Scientist: A tryptophan sits in a loop at the binding site of our target, a GP-PDE domain-containing protein from Bacillota.

The target sequence is: MDTKITLTAHRGYRQKFPENTMISFREALKLDIDSIETDVRMTNDHQIVVIHDQTLQRTTDKEGHVCDRSLAEVREADAGIKFGEQFKGEKVPMLTELLELLKDRKDVKLLLELKDYPEEYGNFAYASCEESLRLCKEYGVWGKDRLTIITFSTALCAWIRRKHAGEDITIHGFYPKVKMKGSDLDDPYKYIDEVCIFSTDSGVYPDGRPSWRTVGSSFEDDKLIYDTFKMMGIKPCVYYSWNTDEKLYERCAKLGAIGFTCDDAYTCGKILDKLGLRKLKNKD

The starting minibinder, our first template, is: MTKLQKARKKKTDFDVKLLNESWAKFGKTGDFEEFKENVLAVWKKVSKKLDKRIEILEKETGVKDDH

In silico complex, binder last:
Amino acid sequence: MDTKITLTAHRGYRQKFPENTMISFREALKLDIDSIETDVRMTNDHQIVVIHDQTLQRTTDKEGHVCDRSLAEVREADAGIKFGEQFKGEKVPMLTELLELLKDRKDVKLLLELKDYPEEYGNFAYASCEESLRLCKEYGVWGKDRLTIITFSTALCAWIRRKHAGEDITIHGFYPKVKMKGSDLDDPYKYIDEVCIFSTDSGVYPDGRPSWRTVGSSFEDDKLIYDTFKMMGIKPCVYYSWNTDEKLYERCAKLGAIGFTCDDAYTCGKILDKLGLRKLKNKD
Amino acid sequence: MTKLQKARKKKTDFDVKLLNESWAKFGKTGDFEEFKENVLAVWKKVSKKLDKRIEILEKETGVKDDH
């Protein structure tokens, strides 16, 4: 059996549908994917909502910080209209809505990124983590085959290992180490099972912002980093924003990435199939 | 490359240098538990000057590479 590269739809089918909406998730599930990735934050009345930014304004018609609003206020926002008129009326989802969608899709894993960090929010962030975990367990989206927790917070990694000792929780962190909050105080790599390696990103986003792409990194230097993580039992993964460059995909696969998270899961899936890097389903 | 991209590459190069030392020792000893301890020690080493430079450049450019 060839080694399977897992394919993850970043915030759903973000390329064609408004990110982190129920339509984006439903449409992603029509693709041949292994996982859905999403982001959660807590409201001031301790409800878990699906949204990437601290504020509402980039993806909705409202403004303000999520943590300063109730669930009811967040649910008044239109999360589709800025992406396109045909998506008017899409709401910021509750985590429970996504979990309800996924509970019976046992072939699809949830990669859940906790965006409330104790390094910034103290106990509010620990409460956010605990409520998110409680909901995932309640809906049966739990264990290494159904759930991965993604965080930039070293403190959350340590918290989960201490408070949930013995529970089957996969934790996904980030390289370089400086990307992990609190990594100057504690080593996040003692706690994680998977690592997203930013040094292989595309260099720019479509809006022209520079990314983590490391121009001029040799294959041998990158491979040393990948091999070190693998030797430590930490699985290397990559995030492909808008980038559909087949040579980059091939290079990252040769380096040993075992998981690809992308905005365009349709195109990424076709590239991986062409390269023979997806697990054979019925025929190939 | 931008100044930020160059600083991030220097951080990667710093890691590579130290990890090569850990792998070289492992190649001589074959001691996997020692290798793990050495890698953990490498990751504990902090280039405060380089980390601070990256932080400053991220603030100046507004770059935020959130997942």

Colleague: That is the target's Trp212, and the binder meets the site with two helices and a tail. Every structure and effect on binding here is predicted by a model, not measured.

Scientist: What does Phe35→Pro do in the binder's second helix?

Colleague: It ranks far lower. Phe35 rests against the target's Met231, but with proline the binder has no reliable placement. Proline lacks a backbone NH, so it probably disrupts the helix besides removing a hydrophobic contact.

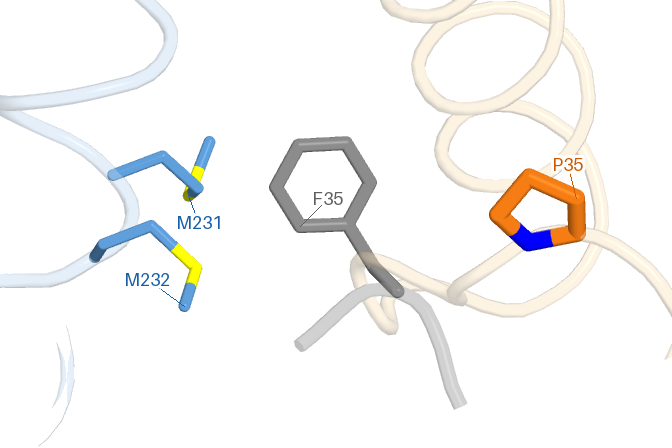
Phe35→Pro overlaid on the template's pose near target Met231 and Met232, with the old side chain gray, the new orange and the target blue. These views use one predicted model apiece and draw its polar contacts as dashes; the description keeps to bonds found in a majority of the models.

Scientist: And Trp23→Asn, in the first helix?

Colleague: Far lower as well. Trp23 covers target Leu224, Asp227 and Met231 and hydrogen-bonds to Thr228. The variant's pose is uncertain, presumably because small, polar asparagine cannot replace that broad ring.

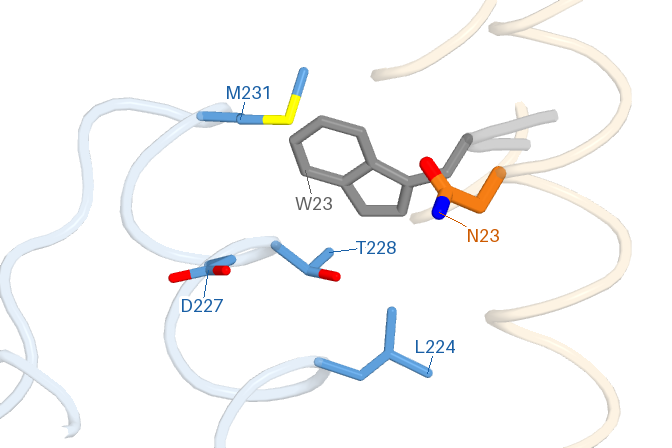
Trp23→Asn with target Leu224, Asp227, Thr228 and Met231.

Scientist: What about Gln5→Glu, early in that helix?

Colleague: The ranking holds about level. Glutamine grazes target Arg213 and Val215, while glutamate settles against Val215, apparently to little benefit. Gln5 stays.

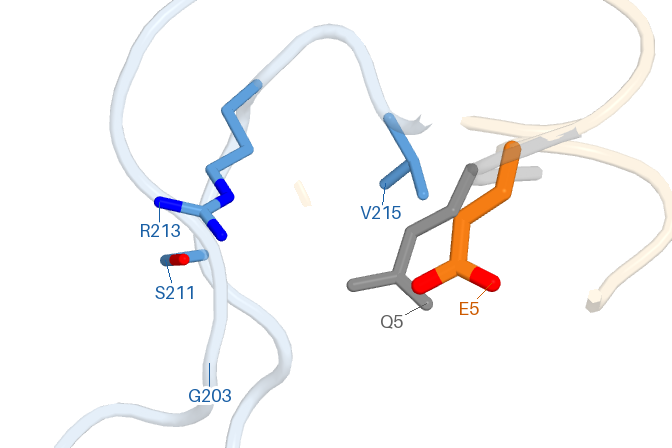
Gln5→Glu near target Arg213 and Val215.

Scientist: In the tail, how does Val63→Leu fare?

Colleague: It ranks about the same. Valine has no lasting target contact, and the longer leucine reaches target Arg209, but the template stands.

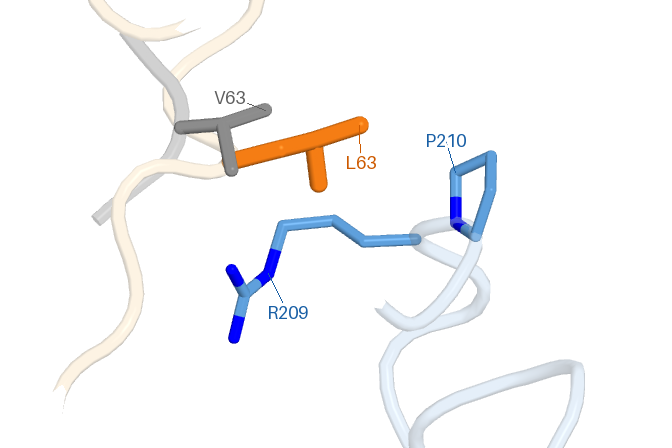
Val63→Leu beside target Arg209 and Pro210.

Scientist: Suppose Arg8→Lys, Leu40→Ile and Asp66→Asn come together, across both helices and the tail?

Colleague: That variant ranks lower. Lys8 keeps arginine's contact with target Trp212 and its hydrogen bond to Ser211's backbone, adding one to Trp212's. Ile40 still meets target Met232, and position 66 still only skims the target. The contacts don't explain the drop, and no single change can be blamed.

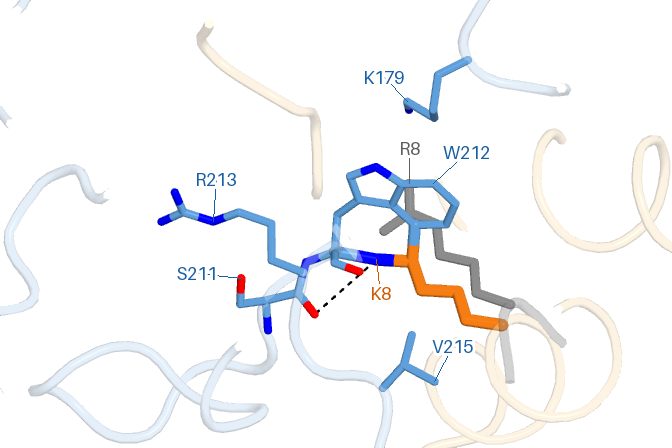
Arg8→Lys near target Lys179, Ser211 and Trp212.

Scientist: How about Thr12→Ala, in the first helix?

Colleague: It too ranks lower. Threonine brushes target Ile225, whereas alanine lies against Thr214, and binder Asp65 gains a salt bridge to target Lys179. Those look like gains, so the cause is unclear; alanine may simply fill too little space.

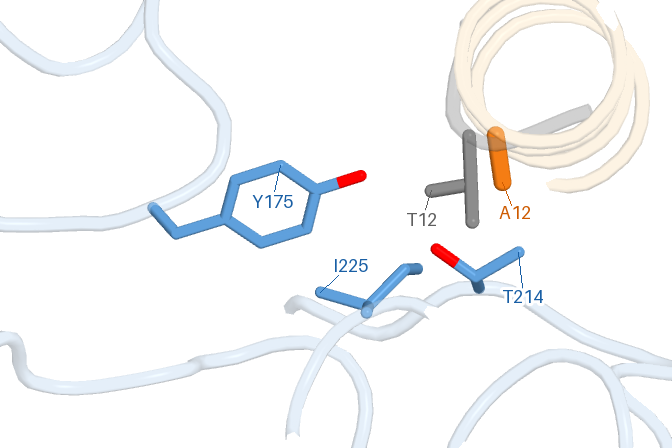
Thr12→Ala among target Tyr175, Thr214 and Ile225.

Scientist: What happens with His67→Asn at the tail's tip?

Colleague: The rank hardly moves. Asparagine loses the hydrogen bonds to target Arg11 and Glu37 but keeps the one to Glu113, along with contacts to Phe152, Phe174 and Tyr239. That seems sufficient, though the template retains histidine.

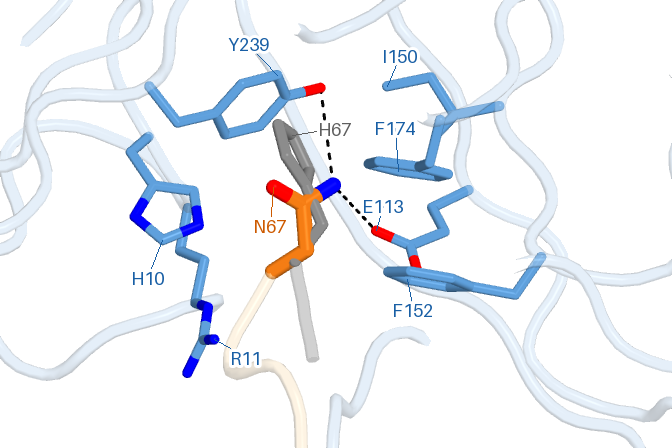
His67→Asn with target Arg11, Glu113, Phe152, Phe174 and Tyr239.

Scientist: And Asp66→Glu next door?

Colleague: Essentially a tie. Aspartate only skims target Arg11, His52 and Phe152, while glutamate makes a backbone hydrogen bond with Tyr239. The change isn't carried forward.

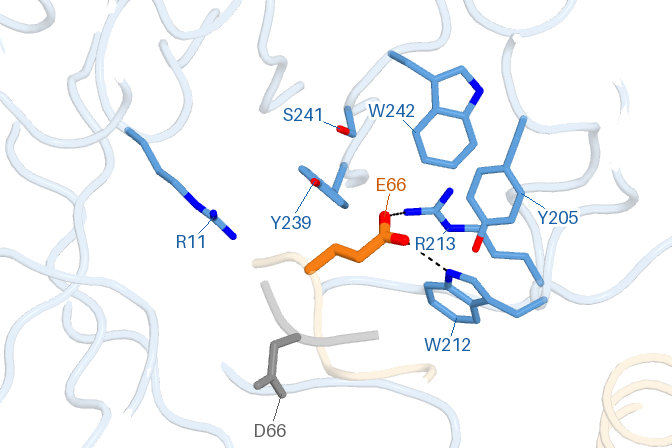
Asp66→Glu near target Arg11 and Tyr239.

Scientist: Does Lys64→Tyr, also in the tail, make a difference?

Colleague: It ranks higher and becomes the template. Neither residue holds a consistent target contact, so contacts offer no explanation. An effect on the tail's shape or charge is possible.

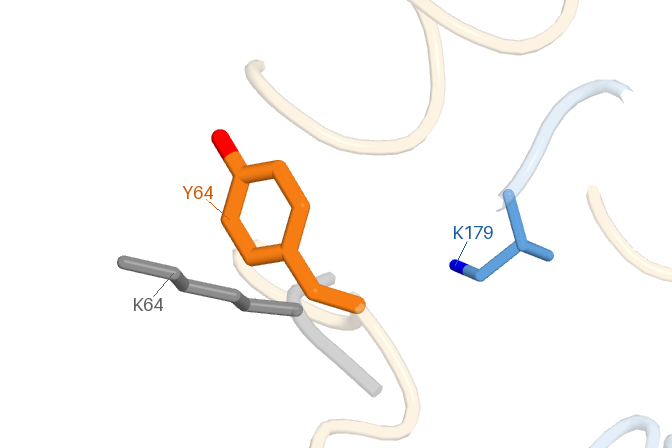
Lys64→Tyr with target Lys179.

Scientist: Back in the first helix, what about Arg8→Phe?

Colleague: This ranks higher still, and we keep it. Arginine touches target Trp212 but puts positive charge near Lys179. Phenylalanine lies against both, plus Val178 and Thr214. An uncharged ring plausibly avoids repulsion and suits the nonpolar parts of those side chains.

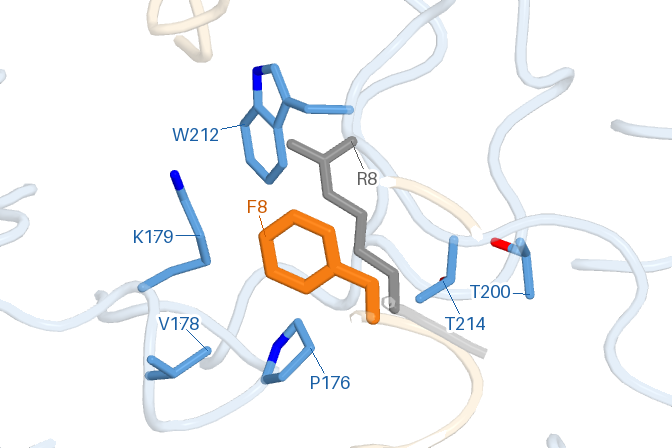
Arg8→Phe among target Val178, Lys179, Trp212 and Thr214.

Scientist: What of Lys11→Tyr, Thr12→His and Phe14→Leu together, along that helix?

Colleague: The combination ranks higher, giving a new template. Where lysine grazes target Pro176 and Val178, Tyr11 rests on both and hydrogen-bonds to Val178's backbone. His12 turns threonine's faint contacts into firmer ones, against target Asp221 and Ile225, with a hydrogen bond to Asp222. Position 14 makes no regular contact either way, and binder Trp43 loses a backbone hydrogen bond with target Lys177. The new rings may fill the interface better, but no change can be credited alone.

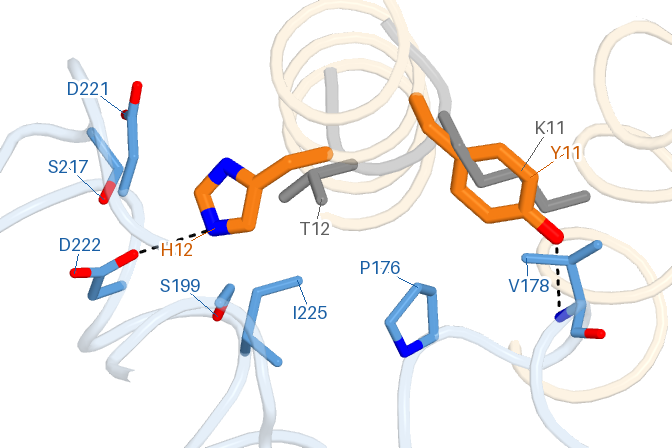
Thr12→His and Lys11→Tyr with target Pro176, Val178, Asp221, Asp222 and Ile225.

Scientist: Where does Val63→Asp in the tail land?

Colleague: About even with the template, so it is dropped. Valine by now leans on target Trp212, while aspartate only brushes Trp212 and Tyr205. That hydrophobic contact seems dispensable.

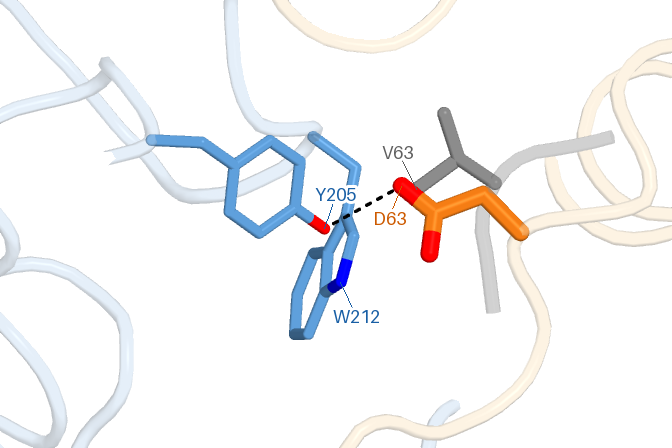
Val63→Asp beside target Tyr205 and Trp212.

Scientist: And Gln5→Ile in the first helix?

Colleague: It ranks much the same. Glutamine now touches target Trp212 and hydrogen-bonds to Ser211's backbone. Isoleucine cannot make that side-chain bond and meets Pro210 instead. Gains and losses elsewhere may cancel, and Gln5 remains.

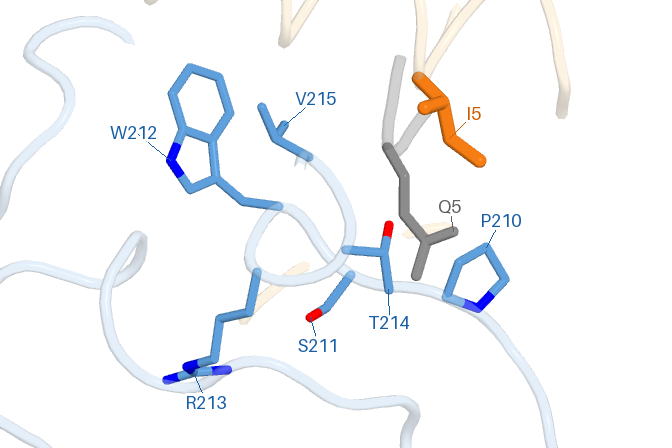
Gln5→Ile near target Pro210, Ser211 and Trp212.

Scientist: What does Trp43→Phe do in the second helix?

Colleague: It ranks higher and is kept. Tryptophan contacts target Tyr189, Thr228, Phe229 and Met232. Phenylalanine gives up Thr228 and Met232 but gains Tyr175, suggesting that the smaller ring nests better among the aromatics.

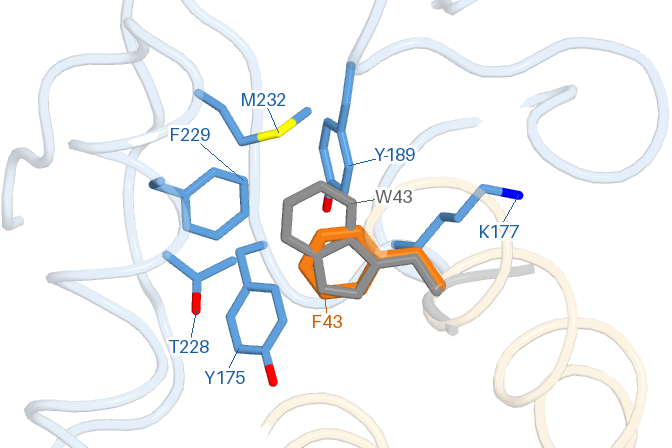
Trp43→Phe among target Tyr175, Tyr189, Thr228, Phe229 and Met232.

Scientist: Which design comes out best?

Colleague: That one, carrying Arg8→Phe, Lys11→Tyr, Thr12→His, Phe14→Leu, Trp43→Phe and Lys64→Tyr. It ranks far higher than the start, with a confidently predicted interface.

Its sequence is: MTKLQKAFKKYHDLDVKLLNESWAKFGKTGDFEEFKENVLAVFKKVSKKLDKRIEILEKETGVYDDH

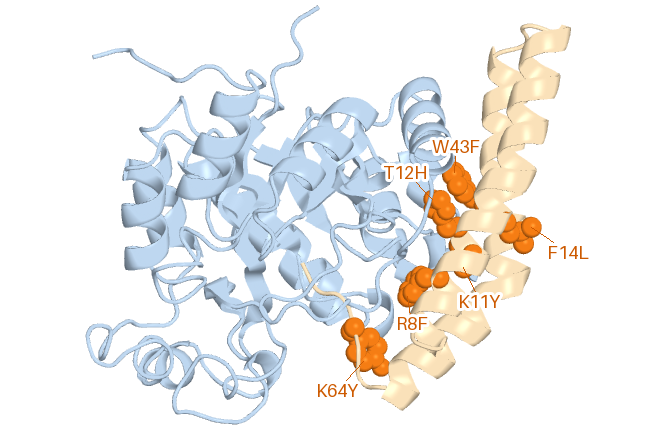
The final complex, with the target pale blue, the binder pale orange and side chains differing from the start as orange spheres.

Scientist: So what does this target want from a binder?

Colleague: The predictions favor hydrophobic coverage of the target helix from Leu224 to Met232, with binder Trp23 and Phe35 supported by Val16, Leu19, Val39 and Leu40. They favor phenylalanine at binder position 43, among target Tyr175, Tyr189 and Phe229, and at position 8, by target Lys179 and Trp212. Rings that can hydrogen-bond, Tyr11 and His12, are favored as a group with Leu14. In the tail, Tyr64 helps for unclear reasons, and either histidine or asparagine at 67 can pair with target Glu113. Binder positions 5, 63 and 66 tolerate the single changes tried. The predictions argue against proline at 35, a small polar residue at 23, alanine at 12 and, probably, positive charge at 8.